A nanobody against an actinomycete ester cyclase

The starting design was a nanobody modelled against a patch of loops and helices on an ester cyclase from Actinomycetes. All structures and binding effects described here were predicted by computation, and experiments might show otherwise.

Target: MTGVHDDLQVFGATDDERRIVETLYRAIGGELDLLDEVLAPDWEDIPSVPGQPSGPEGLKPHIEDFHACFADARVVLHDVVAASGRVAVRGELTGTHRGEFLGVSPTGRPSSIRIHEFHQIENGRIVRSWHLEDLHGWVRLMRA

Starting binder, numbered sequentially along the chain: EVQLVESGGGLVQAGGSLRLSCVASGIDLLRFLLAWYRQPPGNERDWVATITPSSAYYADSVKGRFTVSRDNAKNTLYLQMNSLEPEDTATYYCWDWKRLIWGQGTLVTVSS

Predicted complex (target, then binder):
Amino acid sequence: MTGVHDDLQVFGATDDERRIVETLYRAIGGELDLLDEVLAPDWEDIPSVPGQPSGPEGLKPHIEDFHACFADARVVLHDVVAASGRVAVRGELTGTHRGEFLGVSPTGRPSSIRIHEFHQIENGRIVRSWHLEDLHGWVRLMRA
Amino acid sequence: EVQLVESGGGLVQAGGSLRLSCVASGIDLLRFLLAWYRQPPGNERDWVATITPSSAYYADSVKGRFTVSRDNAKNTLYLQMNSLEPEDTATYYCWDWKRLIWGQGTLVTVSS
């Protein structure tokens, strides 16, 4: 029973800012071509893997790697808060754990990874993102 | 405790090849988020190569000559170094991007 308490909360975001951010998370959920619509060509991923190219092309393989480990992976947003071209989100990466991830062999269990992310939007595109994932919490949950 | 142990360094002539290994000791590993760095004598550490599950990235100075790979069954990261040049002389370190752990390094000396 989840429908009553799952509503997304939105504060201060314009319709365009909301659409851009929601489109980003649809792309992370598997519609990779959408990254080209919402990320700047020189988009910065902060932090990034050493040597990761800027822009959508740097992120696409990481999304593919994630989906190889998690069936039906998607992002569920809980908060979108915006001011002056900065958009913050609180959400979760959800999916079924089917591949080795962070040293944990596939469990077949549903899981989620909590995320907190900030995006800078300029000229209708995200130019940089700061991301934090509760990976330690995920490892602890999946080993319990 | 988790440790990264590099091996395979040594003295080699220019044009030669070496394969470096990085073995993690411990249960949690290293299978997805590993990189090689090198520190030339008297200089700072420079990034060399990164491996992810689907991708490998290389510094411009080593593209086409170096190949990073891994064997997940052995918890081992490899760096194949071909066409070595004296400028490749350095201590080579493996690095775990997620845990921020360095190995102790292995020295590679390339003689002319």

The binder gathered around the target loop from P47 to P53, touching it with framework W47, CDR2 residues T50 and Y57, and CDR3 residues W95 and W97. Nearby, binder P53 and S54 met target D65, binder R31 formed a salt bridge with target E100, and binder K98 lay against target L135. Each variant was made from the best design so far, called the template.

The first variant combined D to S at position 28, in CDR1, with W to Y at position 97. D28 had grazed target R143, while W97 had covered target P47 through P50 and hydrogen-bonded to the S48 backbone. The predicted outcome was a gain in binding over the starting design, and this variant became the template. S28 brushed target E100, and Y97 rested on target S48, V49 and P50. A smaller ring may have fitted the loop better, or losing an acid near E100 may have helped, but the two effects could not be separated.

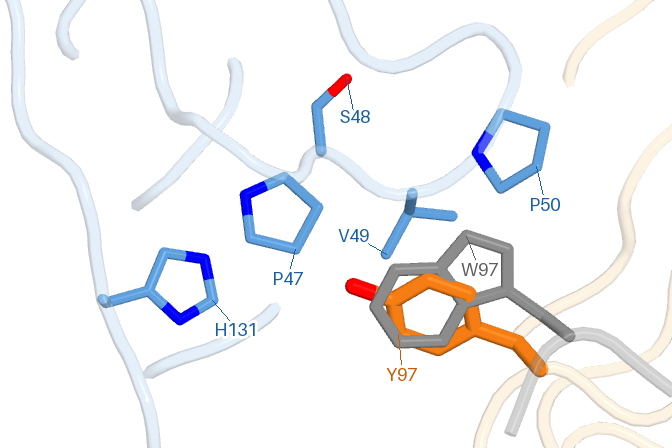
W to Y at position 97 beside target P47 to P50, with the old side chain gray, the new one orange and target residues blue. Only one of the repeated predictions is pictured each time, with dashes for its possible hydrogen bonds; some don't hold up in repeat predictions, and the text doesn't count them.

Next came P to I at position 53 of the binder, where the proline lay against target D65. The computed verdict was severe impairment. No reliable pose emerged, possibly because the CDR2 turn depended on proline's rigidity.

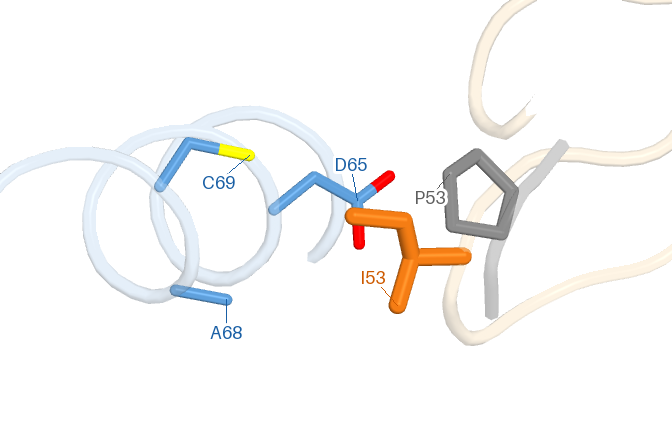
P to I at position 53, near target D65, A68 and C69.

The substitution L to S at position 30 replaced a CDR1 leucine that leaned on target E100. With it in place, the target was predicted to be engaged less well than by the template. Serine made no lasting contact and the binder shifted, gaining a salt bridge from its R99 to target E100 but losing the hydrogen bond from its S54 to target D65. Nonpolar bulk here may have helped to seat the loop.

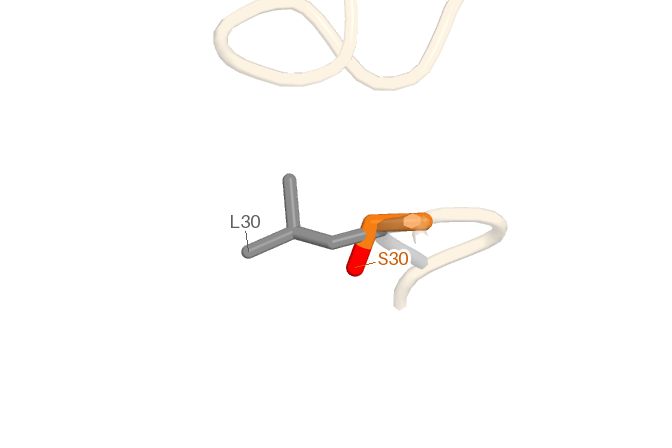
L to S at position 30, with the old binder laid onto the new pose and no target residue near enough to draw.

Y to R at position 97 exchanged the ring lying on target S48, V49 and P50. The computed result was strongly negative for binding, and the complex could not be placed with confidence. A charged group was probably ill suited to this largely nonpolar stretch.

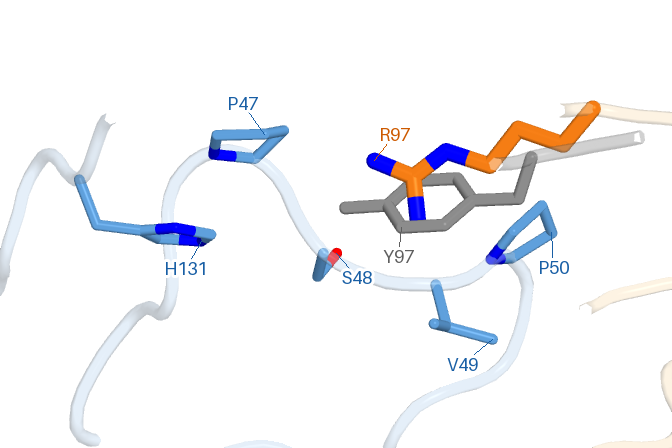
Y to R at position 97, beside target P47 to P50 and H131.

Another variant paired Y to F at position 97 with R to Y at position 99, in CDR3. Y97 had lain along the same target loop, and R99 had hydrogen-bonded to the backbone of target L102. The pair was classed as lowering predicted affinity. F97 touched only target P50, Y99 found no stable partner, and binder W95 left P50. Either substitution could have been responsible.

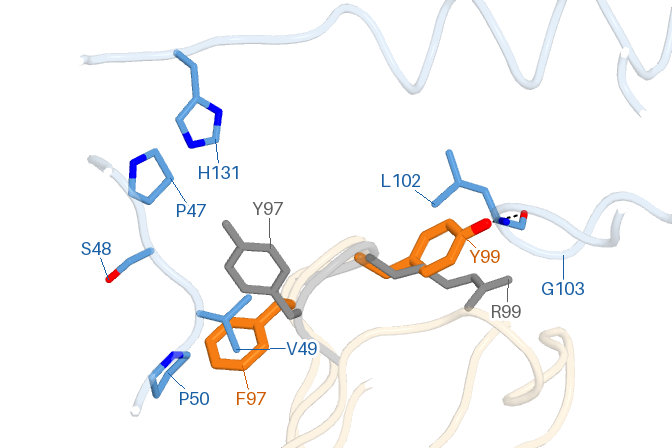
Y to F at position 97 and R to Y at position 99, with target P47 to P50, L102 and G103.

Y to D at position 57 replaced the CDR2 ring stacked against target G51, Q52 and P53. Once it was introduced, the modelled interaction weakened sharply. No dependable pose remained, presumably because a short, charged side chain could not cover the flat surface offered by glycine and proline.

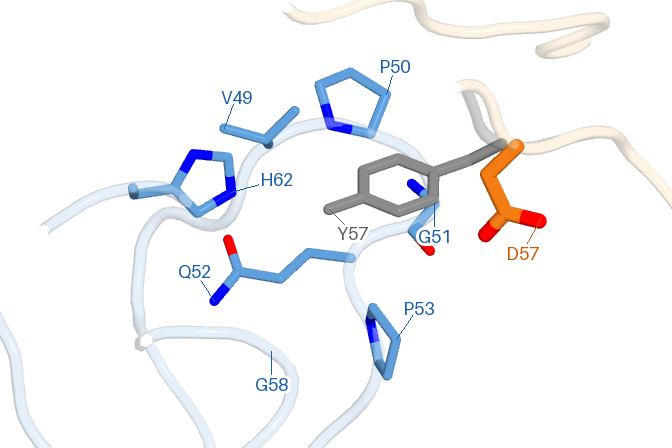
Y to D at position 57, laid onto the earlier pose, with target V49 to P53 and H62.

Y to V at position 97 again altered the residue on target S48, V49 and P50. Against the template, the predicted outcome was a wash, and valine was not carried forward. It touched only target P50, from which binder W95 withdrew. The position apparently did not require a ring, provided the side chain was uncharged.

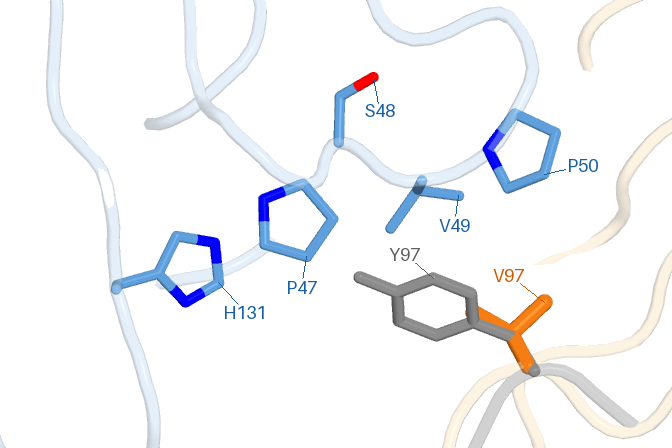
Y to V at position 97, beside target P47 to P50.

R to G at position 31 removed a CDR1 arginine that, despite its initial salt bridge, had no steady contact in the template. The computed verdict was improvement, and the variant became the template. Glycine only skimmed target E100 and L102, and binder W95 lost its contact with target P50. These contacts did not explain the gain, although glycine may have given the loop room to settle.

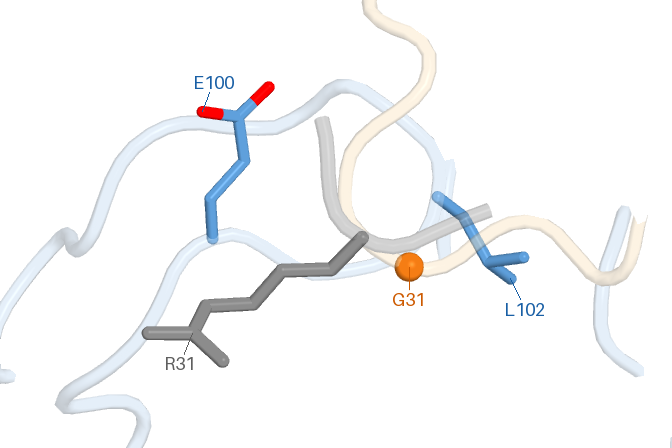
R to G at position 31, with the old binder laid onto the new pose, near target E100 and L102.

L to Y at position 33 changed a CDR1 residue resting on target V49. The target was predicted to be engaged better than by the template, and the substitution was kept. Tyrosine retained V49, reached target H62, and hydrogen-bonded to both H62 and D65. A ring tipped with a hydroxyl seemed to suit this boundary between nonpolar and polar surface, even though binder Y97 lost a backbone bond to target S48 and binder K98 left target L135.

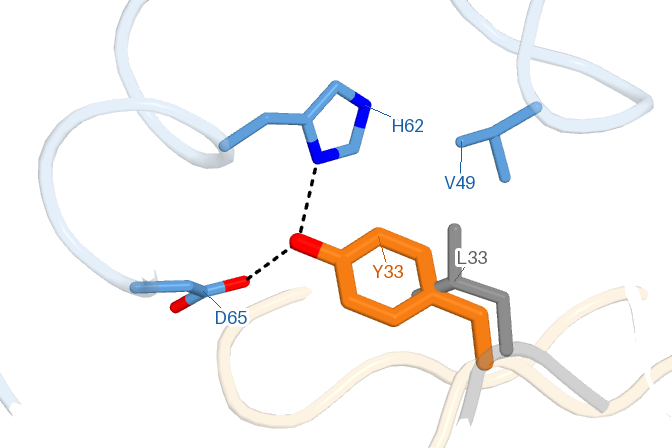
L to Y at position 33, among target V49, H62 and D65.

P to E at position 53 returned to the binder proline on target D65. The computed result was negative for binding. Glutamate still touched D65, while binder R99 no longer packed against target L102. Like charges may have repelled, but the earlier loss with isoleucine suggested that proline itself mattered.

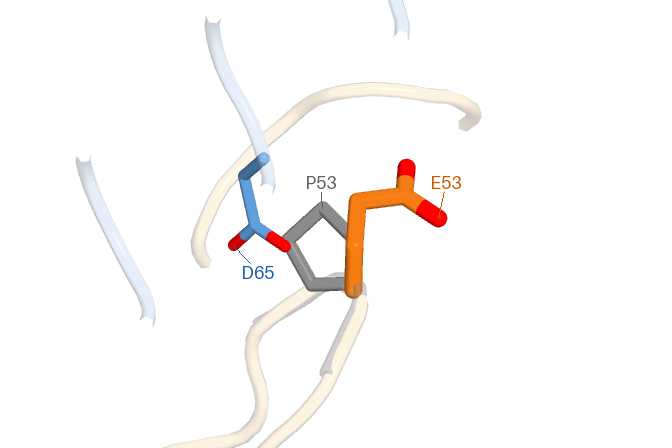
P to E at position 53, beside target D65.

T to N at position 50 replaced the threonine hydrogen-bonded to the backbone of target P50. This variant was classed as greatly lowering predicted affinity. Asparagine touched P50 without making that bond, and the pose moved, costing binder Y33 its contact with target V49 and its bond to H62. The site probably needed a donor with threonine's short reach.

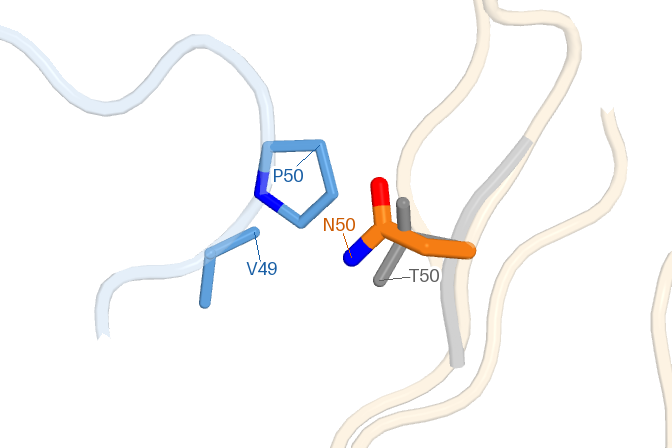
T to N at position 50, with the old binder laid onto the new pose, near target V49 and P50.

L to V at position 30 shortened a leucine that by then only grazed target E100. The modelled interaction persisted essentially unaltered, and the template stood. Valine packed against E100, while binder R99 lost its packing on target L102. Unlike serine, valine may have kept enough nonpolar bulk.

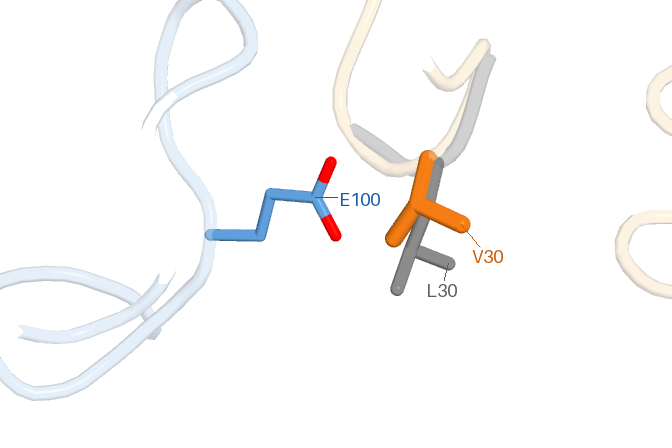
L to V at position 30, beside target E100.

S to T at position 55 concerned a CDR2 serine in glancing contact with target P61. The predicted outcome was neither gain nor loss, so serine stayed. Threonine touched P61 just as lightly, suggesting that the extra methyl group had little to press against.

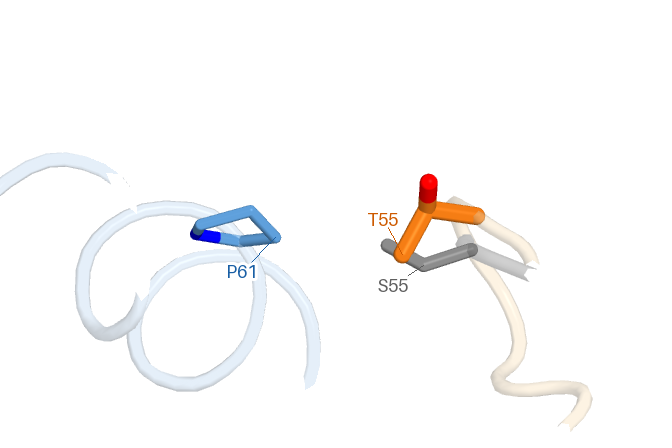
S to T at position 55, near target P61.

R to T at position 99 removed the arginine that packed on target L102 and bonded to its backbone. The computed verdict was no appreciable change, and the template was retained. Threonine made no persistent contact, and binder Y97 came away from target P50. The arginine's contacts apparently contributed little.

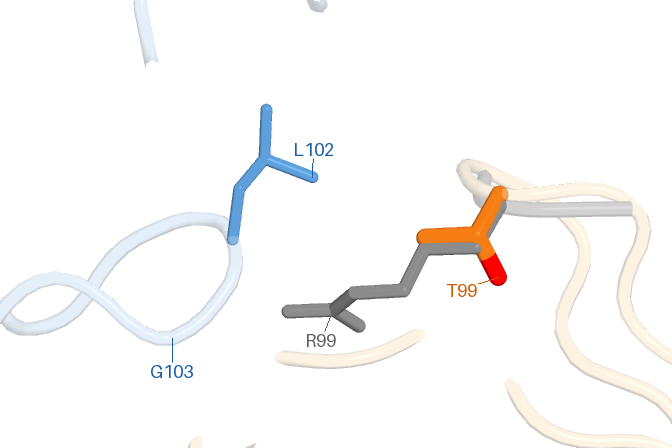
R to T at position 99, near target L102 and G103.

L to I at position 29 altered a CDR1 residue with no stable target contact. The target was predicted to be engaged better than by the template, and the substitution was adopted. Isoleucine made no steady contact either, but binder Y33 traded target V49 and its H62 bond for packing and a backbone bond at target L102. Binder A35 met target P50, and binder S28 lost a bond to target E100. The effect was probably indirect, through the shape of CDR1.

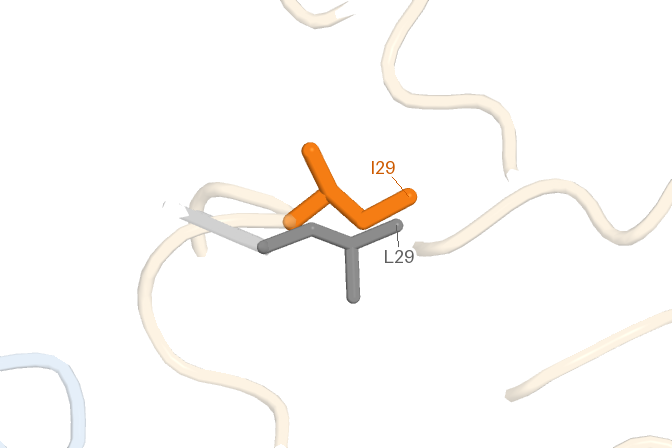
L to I at position 29, with no target residue near enough to draw.

This last variant was the best overall, with a confidently modelled interface and far better predicted binding than the starting design. It carried S28, I29, G31, Y33 and Y97.

Final binder: EVQLVESGGGLVQAGGSLRLSCVASGISILGFYLAWYRQPPGNERDWVATITPSSAYYADSVKGRFTVSRDNAKNTLYLQMNSLEPEDTATYYCWDYKRLIWGQGTLVTVSS

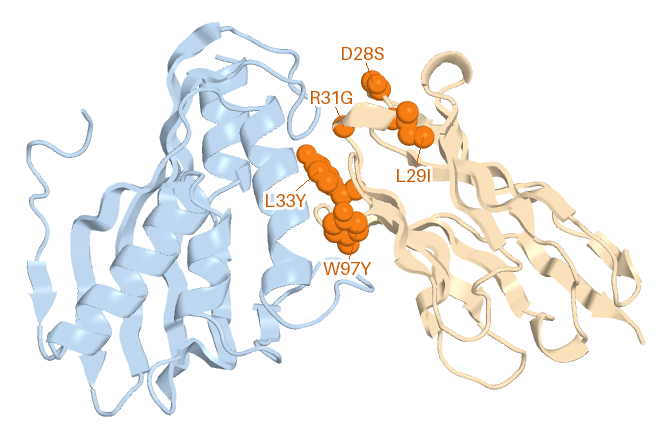
The final complex, with the target pale blue, the binder pale orange and the side chains that differ from the start as orange spheres.

The predictions favored a binder that enclosed the target loop from V49 to P53, using the broad ring of Y57, the backbone hydrogen bond from T50, and an uncharged residue such as tyrosine or valine at position 97, with W47 and A35 alongside. Against target D65 they favored proline at binder position 53, next to the hydrogen-bonding S54. In CDR1 they favored isoleucine at 29, a nonpolar side chain at 30, glycine at 31, and a tyrosine at 33 able to both pack and hydrogen-bond. Positions 55 and 99 tolerated threonine. The changes they disfavored were arginine at 97, aspartate at 57, asparagine at 50, serine at 30, and either replacement of the proline at 53.